How does a small helical protein grip a surface that mixes greasy aromatic rings with charged and polar groups? It has to cover the rings while finding partners for any polar atoms it shuts away from water. The target here, a cyclophilin-like domain-containing protein from Aerococcus, poses that problem. All structures and binding effects below, however plausible, are computed rather than measured.

Target sequence: MFDVLLETADRTYEAVFYENELTEILVDAMPFTIDLRDFMGQEKVGSIPIKLPSLKAQQVGTVEKGHLYLWANTDLVLFYKTFDTTYSYVNIGYFKNAKEVDALVSATEITVILRKNFNLNR

Starting minibinder: SKEKAREVGFSVFIFARLAQQNGGVSEEMLEGFAALYRELAKDFTPEEKERLELQLEQVREDVQ

Computed backbone of the complex, before any changes:
């Protein structure tokens, strides 16, 4: 698991990325910025500025509140609700405290800096 | 421009979400949608066009 930080103008969130080929590339490219846009208070989506290897997304059955996904190998997606879907994603990680994503719901657009988390408690 | 490429990418994502909420769309509608966005993107860089094609293919696979 990679420990990562998501920095916004207001506060910094702690998250975890699963270890896989995609997340290794993302972590190695950190820090980088994503501009996330809201869709109907259900999710935010933003373009990843890193070229990723072509991996086939899979139907996940259910998207989960506080989890981070890749859509179309191009966009980061954050869901505020857990719901069933027929759409394909790659689940790449999650917020350590899923409740904290509620603070992000009302913003129409947020700028997020993704960083490696070097300040771990032992 | 990078801004126009972001707006096109977001519009494709919106179309995907709306198609999902409506239980899918016809193949004819998908082809018309793809043709529209390819025309809007004709002056994009090769990288921006590649991203658009990945997004269009993902929509096609998921709404059918």
């Amino acid at each position: 698991m990679f420990d990562v930080l998501l920095e916004t103008a207001d506060r910094t969130y702690e998250a975890v990325f699963y270890e896989n080929e995609l997340t290794e590339i993302l972590v190695d490219a950190m820090p980088f910025t994503i501009d996330l846009r809201d869709f109907m208070g259900q999710e935010k989506v933003g373009s990843i500025p890193i070229k990723l290897p072509s991996l086939k997304a899979q139907q996940v059955g259910t998207v989960e509140k506080g989890h981070l996904y890749l859509w179309a190998n191009t966009d980061l997606v954050l869901f505020y609700k857990t719901f069933d879907t027929t759409y394909s994603y790659v689940n790449i990680g999650y917020f350590k405290n899923a409740k904290e994503v509620d603070a992000l719901v009302s913003a129409t657009e947020i700028t997020v800096i993704l960083r490696k988390n070097f300040n771990l408690n032992r | 421009s990078k801004e126009k490429a972001r707006e096109v990418g977001f519009s494709v994502f919106i179309f995907a979400r709306l198609a999902q909420q409506n239980g899918g769309v016809s193949e004819e509608m998908l082809e018309g949608f793809a043709a529209l966005y390819r025309e809007l993107a004709k002056d994009f860089t090769p990288e921006e066009k590649e991203r658009l094609e990945l997004q269009l293919e993902q929509v096609r696979e998921d709404v059918q």

The binder meets the target with its first and third helices. Each step makes substitutions in the current lead, the best design so far, which is initially the starting sequence.

## Step 1: R6W/F10L

How does R6W/F10L change binding? It is predicted to erode it. In the first helix, R6 forms a salt bridge with target E109, and F10 rests against target R37 and V45. The variant, lacking both that charge and that ring, cannot be placed reliably on the target, so the cause stays open. The starting design remains the lead.

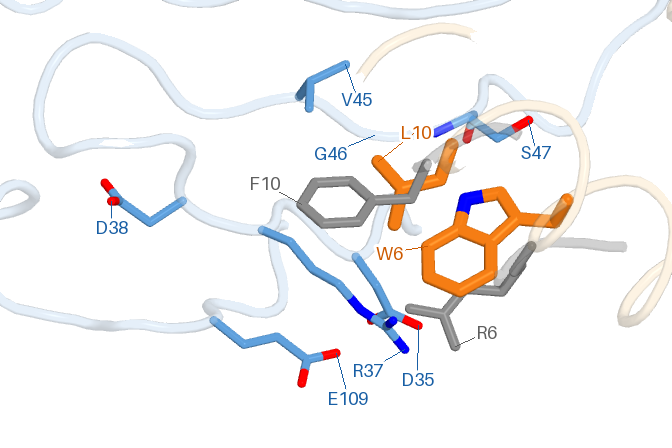
R6W/F10L near target R37, V45 and E109, with old side chains in gray, new ones in orange and target residues in blue. These views use one predicted model apiece and draw its polar contacts as dashes; a bond that most other predictions lack is treated as absent in the text.

## Step 2: I14A/V63L

Is I14A/V63L tolerated? Yes, and predicted affinity even improves. Position 14 in the first helix still touches target F39, and position 63 in the third still touches target Y87. Binder F10 and F13 now reach F39 too, perhaps because alanine leaves them room. Neither substitution can be credited alone, and both are carried forward.

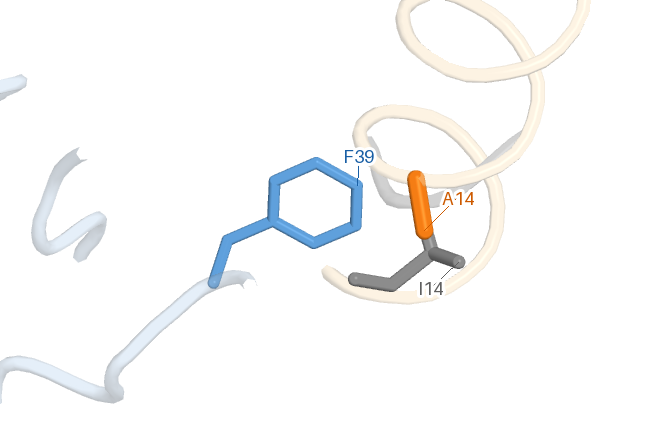
I14A beside target F39.

## Step 3: Q55R

What is the impact of Q55R? Computed binding strength increases greatly. In the third helix, glutamine hydrogen-bonds to target T74 and D75. Arginine gives up T74 but forms a salt bridge with D75 and a hydrogen bond to target S47, while still lying against target W71 and A72. A long side chain with a positive tip seems well suited to a ring flanked by an acid. R55 joins the lead.

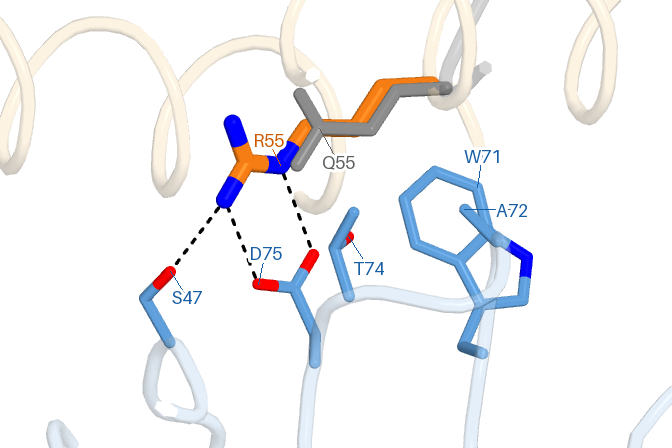
Q55R among target S47, W71, A72, T74 and D75.

## Step 4: R17K/Q20E

Does R17K/Q20E leave binding unchanged? Yes, roughly, according to the prediction. In the first helix, lysine keeps arginine's contact with target F39 and its salt bridge to target E43, exchanging target Q42 and F83 for a hydrogen bond to target Y89. Glutamate, matching glutamine in length, retains the bonds to target T85 and Y87. The lead stays as it is.

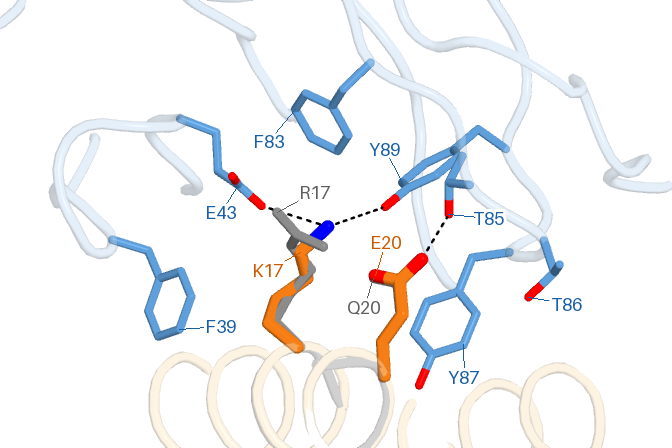
R17K/Q20E with target F39, E43, T85, Y87 and Y89.

## Step 5: R6K/Q20N

How does the R6K/Q20N variant bind compared with the current lead? It is expected to bind far more weakly. Lysine preserves the salt bridge that R6 now makes with target D35. Asparagine, a carbon shorter than glutamine, loses the hydrogen bonds to target T85 and Y87 and turns to target T86. Lost reach is a plausible cause, though the pair does not prove it. Neither substitution is kept.

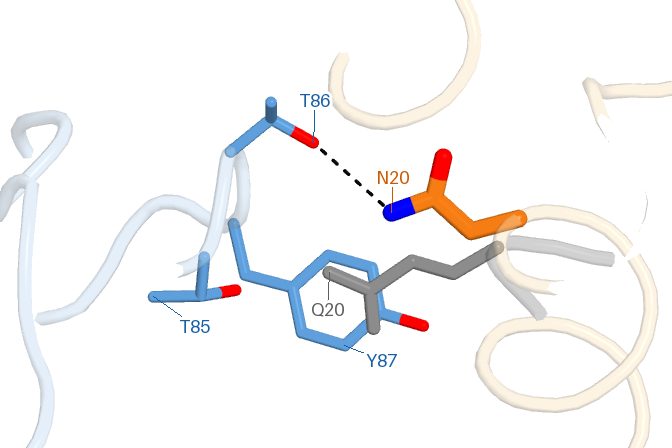
Q20N beside target T85, T86 and Y87.

## Step 6: E7Y/R17Y

What does E7Y/R17Y do to binding? It sharply erodes it in the model. Y7 finds no lasting partner in place of the salt bridge to target R37. Y17 touches target F39 and M40 and bonds to target Q42, but it has no charge to offer target E43. With both of these ion pairs gone, blame is hard to assign. The variant is set aside.

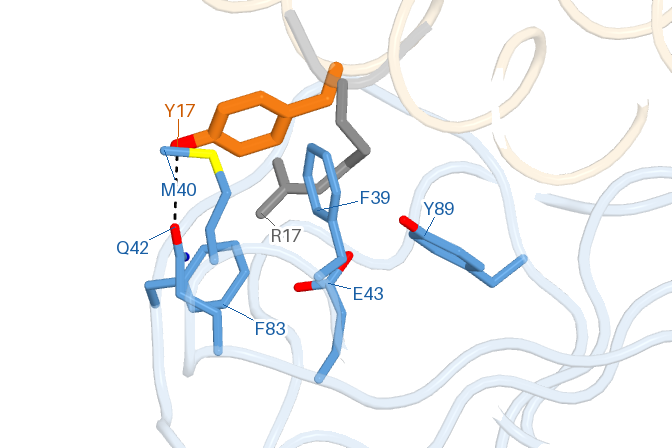
R17Y near target F39, M40, Q42 and E43.

## Step 7: F13Y/R17N

Is F13Y/R17N tolerated? No, much of the predicted affinity is lost. F13, in the middle of the first helix, nestles among target F39, E43, V45, W71 and V77. Tyrosine adds hydrogen bonds to target E43 and Y89 but loses F39, while N17 retains only F39. The new bonds may not repay the cost of burying a hydroxyl and removing the salt bridge to E43. The lead is unchanged.

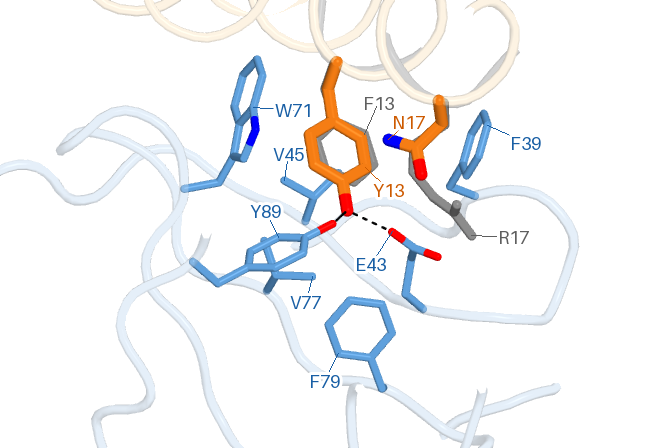
F13Y/R17N among target F39, E43, V45, W71, V77 and Y89.

## Step 8: R17N/D62M

What impact does R17N/D62M have? Modelled binding strength decreases steeply. N17 again fails to pair with target E43. Near the end of the third helix, D62 hydrogen-bonds to target W71 and the backbone of target S88, whereas methionine merely leans on target Y87. Either loss could matter, although removing the charge at 17 is becoming a common thread. Both substitutions are dropped.

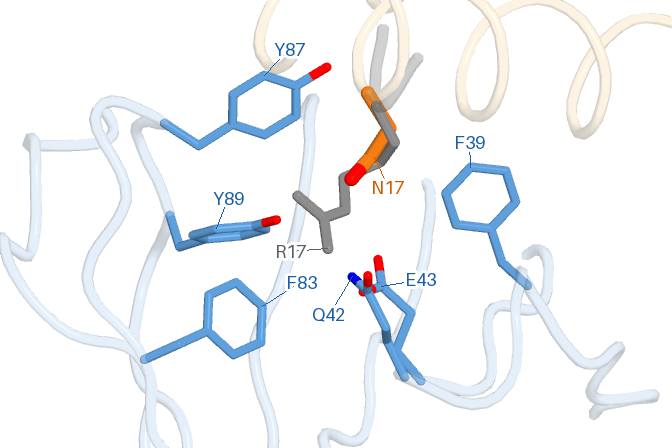
R17N near target F39, Q42, E43 and Y87.

## Step 9: E7D/Y37M

Does E7D/Y37M leave binding unchanged? No, predicted binding goes up. The shorter acid at 7 keeps the salt bridge with target R37. Binder position 37, in the second helix, has no persistent contact with the target as either tyrosine or methionine. The contacts do not explain the gain, but both substitutions enter the lead.

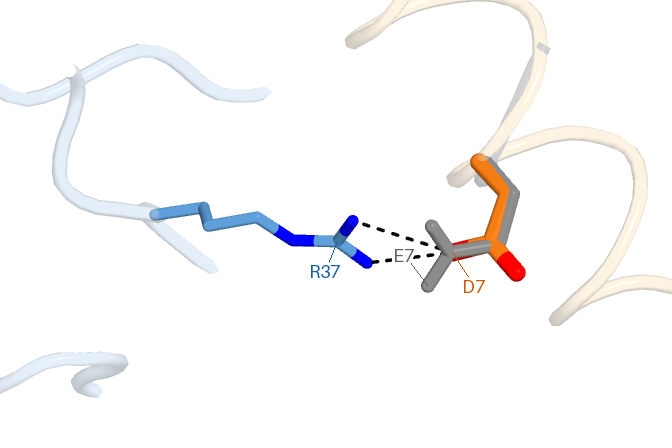
E7D beside target R37.

## Step 10: V59Y/D62I

How does V59Y/D62I compare with the current lead? It binds far more weakly in the prediction. V59 sits against target W71, yet the larger tyrosine only grazes W71 and target Y87. Isoleucine at 62 cannot replace aspartate's hydrogen bonds, and binder A16 loses hold of both target residues. Extra bulk may unsettle the fit here, or the missing polar bonds may be responsible. The lead stands.

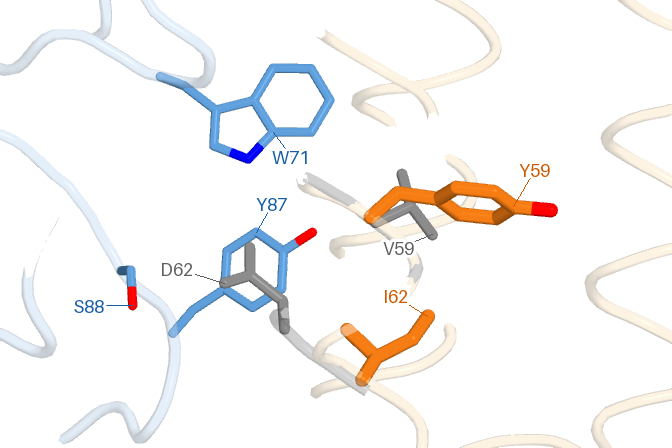
V59Y/D62I near target W71, Y87 and S88.

## Step 11: R55Q

How does R55Q change binding? It is predicted to erode it. Glutamine recovers its hydrogen bonds to target T74 and D75 but surrenders the salt bridge with D75 and the bond to target S47. This reversal of step 3 supports the inference that charge and reach count at this position. R55 stays.

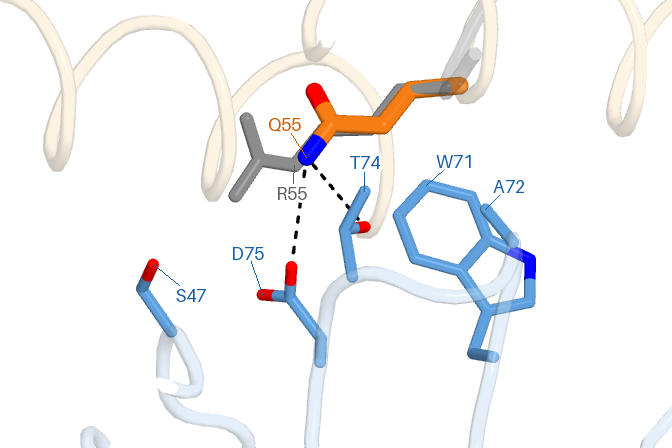
R55Q among target S47, W71, A72, T74 and D75.

## Step 12: F10L

Is F10L tolerated on its own? No, computed affinity falls heavily. Phenylalanine spreads across target R37, D38, F39 and V45, while leucine touches only R37. Both side chains are hydrophobic, so the broad, flat ring is probably what this patch needs. That may also account for some of the loss in step 1. F10 is retained.

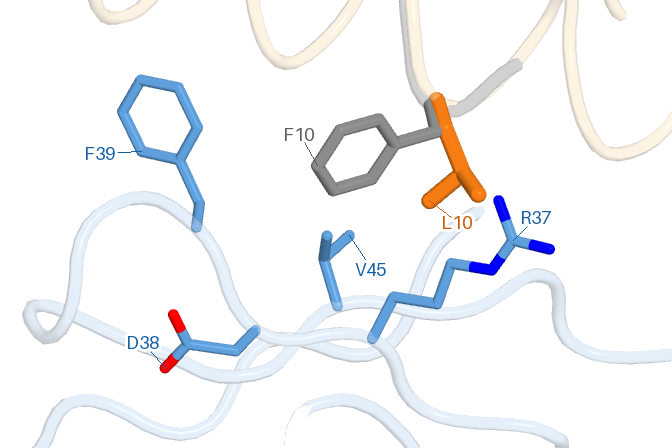
F10L against target R37, D38, F39 and V45.

## Step 13: R51E/D62S

What is the impact of R51E/D62S? Predicted binding strength drops a long way. Binder R51, in the third helix, hydrogen-bonds to target S47 and the backbone of target I48 and I50. Glutamate cannot donate such bonds and only rests on target T74. Serine, though polar, loses D62's bonds to target W71 and S88. Both ends of the helix's contact surface suffer, and neither substitution is adopted.

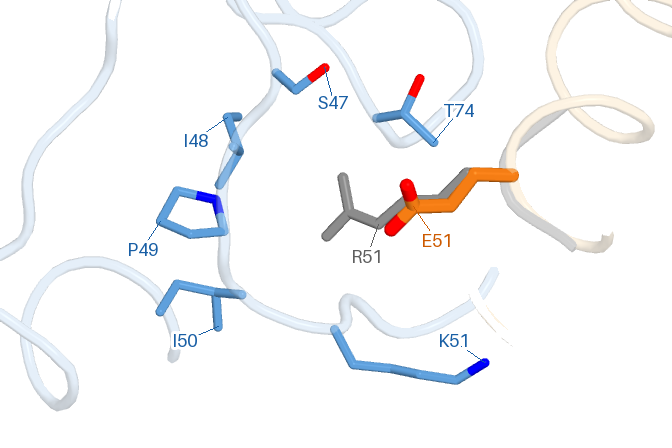
R51E near target S47, I48, I50 and T74.

## Step 14: R51V/R55I

Does R51V/R55I leave binding unchanged? No, it goes down markedly in the model. These arginines sit a turn apart and together engage target S47, the adjoining loop backbone and target D75. Short, branched hydrocarbon side chains can supply neither hydrogen bonds nor charge, which may be why no dependable bound arrangement emerges. Both arginines remain.

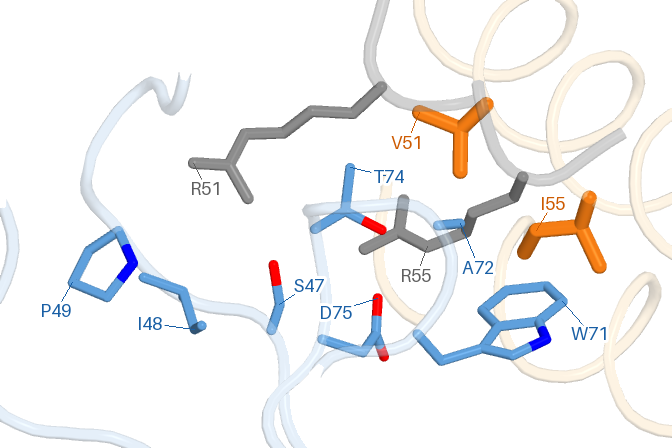
R51V/R55I near target S47, I48, W71, T74 and D75.

## Step 15: A16L/L54P

How does A16L/L54P bind relative to the current lead? It is expected to bind much more weakly. Leucine at 16 touches target W71 and Y87 but lacks the backbone hydrogen bond that A16 makes to Y87. Proline loses L54's contact with target T74 and only brushes target A72. It could also distort the third helix between R51 and R55, though crowding at 16 cannot be excluded. The variant is discarded.

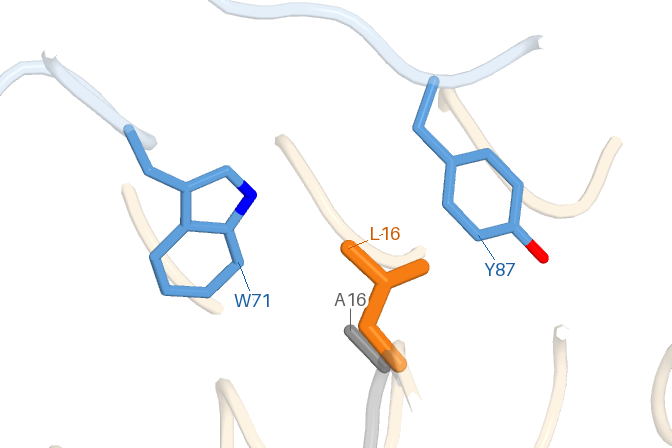
A16L beside target W71 and Y87.

## Step 16: D7L

What does D7L do to binding? It leaves predicted binding about as it is. Leucine hardly reaches target R37, so the salt bridge disappears at little apparent cost. That ion pair seems dispensable, which shifts suspicion in step 6 toward R17Y. The lead keeps D7.

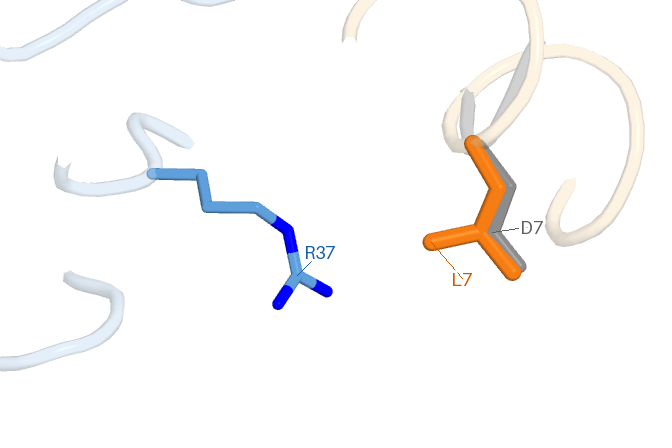
D7L beside target R37.

## Step 17: R6K

Is R6K tolerated? Yes, with computed affinity essentially unchanged. Lysine pairs with target D35 just as arginine does, so either positive group appears to serve. This makes Q20N the likelier source of the loss in step 5. The lead keeps R6.

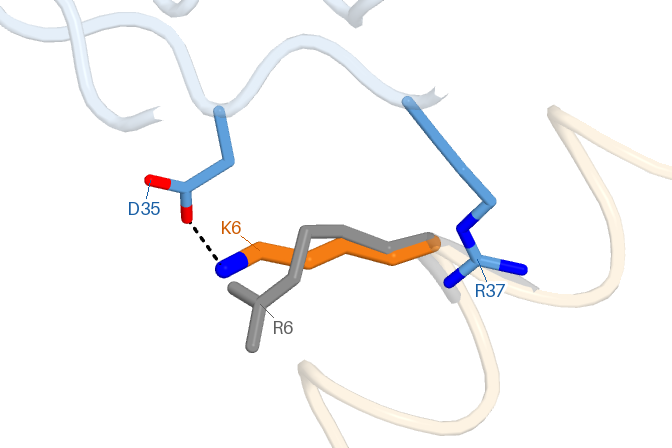
R6K near target D35 and R37.

## What this target wants

The best design is the lead from step 9, carrying E7D/I14A/Y37M/Q55R/V63L. It is predicted to bind far better than the starting design, with a confidently modelled interface.

Final sequence: SKEKARDVGFSVFAFARLAQQNGGVSEEMLEGFAALMRELAKDFTPEEKERLELRLEQVREDLQ

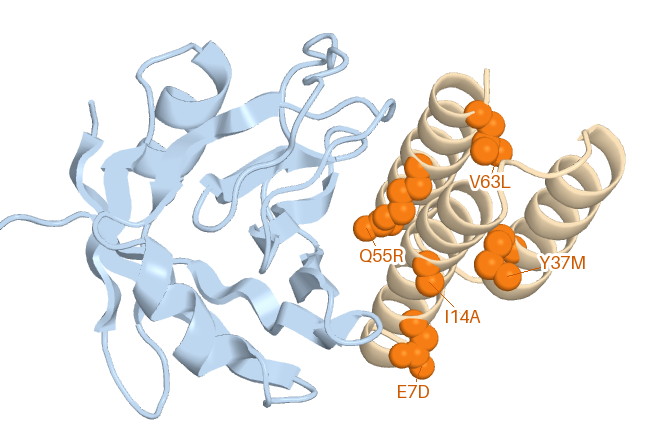
The whole final complex, with the target in pale blue, the binder in pale orange and side chains that differ from the start as orange spheres.

The clearest preferences in the predictions are for phenylalanine at binder position 10, covering target R37, F39 and V45, and arginine at 55, lying along target W71 and pairing with target D75.

Evidence from paired substitutions is less certain. In the first helix, it favors phenylalanine at 13, alanine at 14 and 16, a long positive side chain at 17 for target E43, and glutamine's length at 20 for target T85 and Y87. In the third helix, it favors arginine at 51 for target S47 and the adjoining backbone, leucine at 54, a compact valine at 59, and aspartate at 62 for target W71 and S88. There is more freedom at 6, which accepts lysine, and at 7, which can do without its charge.

The predictions argue against shrinking the ring at 10, shortening 20, removing the charges at 17, 51, 55 or 62, and placing proline within the third helix. They favor a binder that covers the target's hydrophobic patches closely and surrounds them with polar side chains long enough to reach their partners.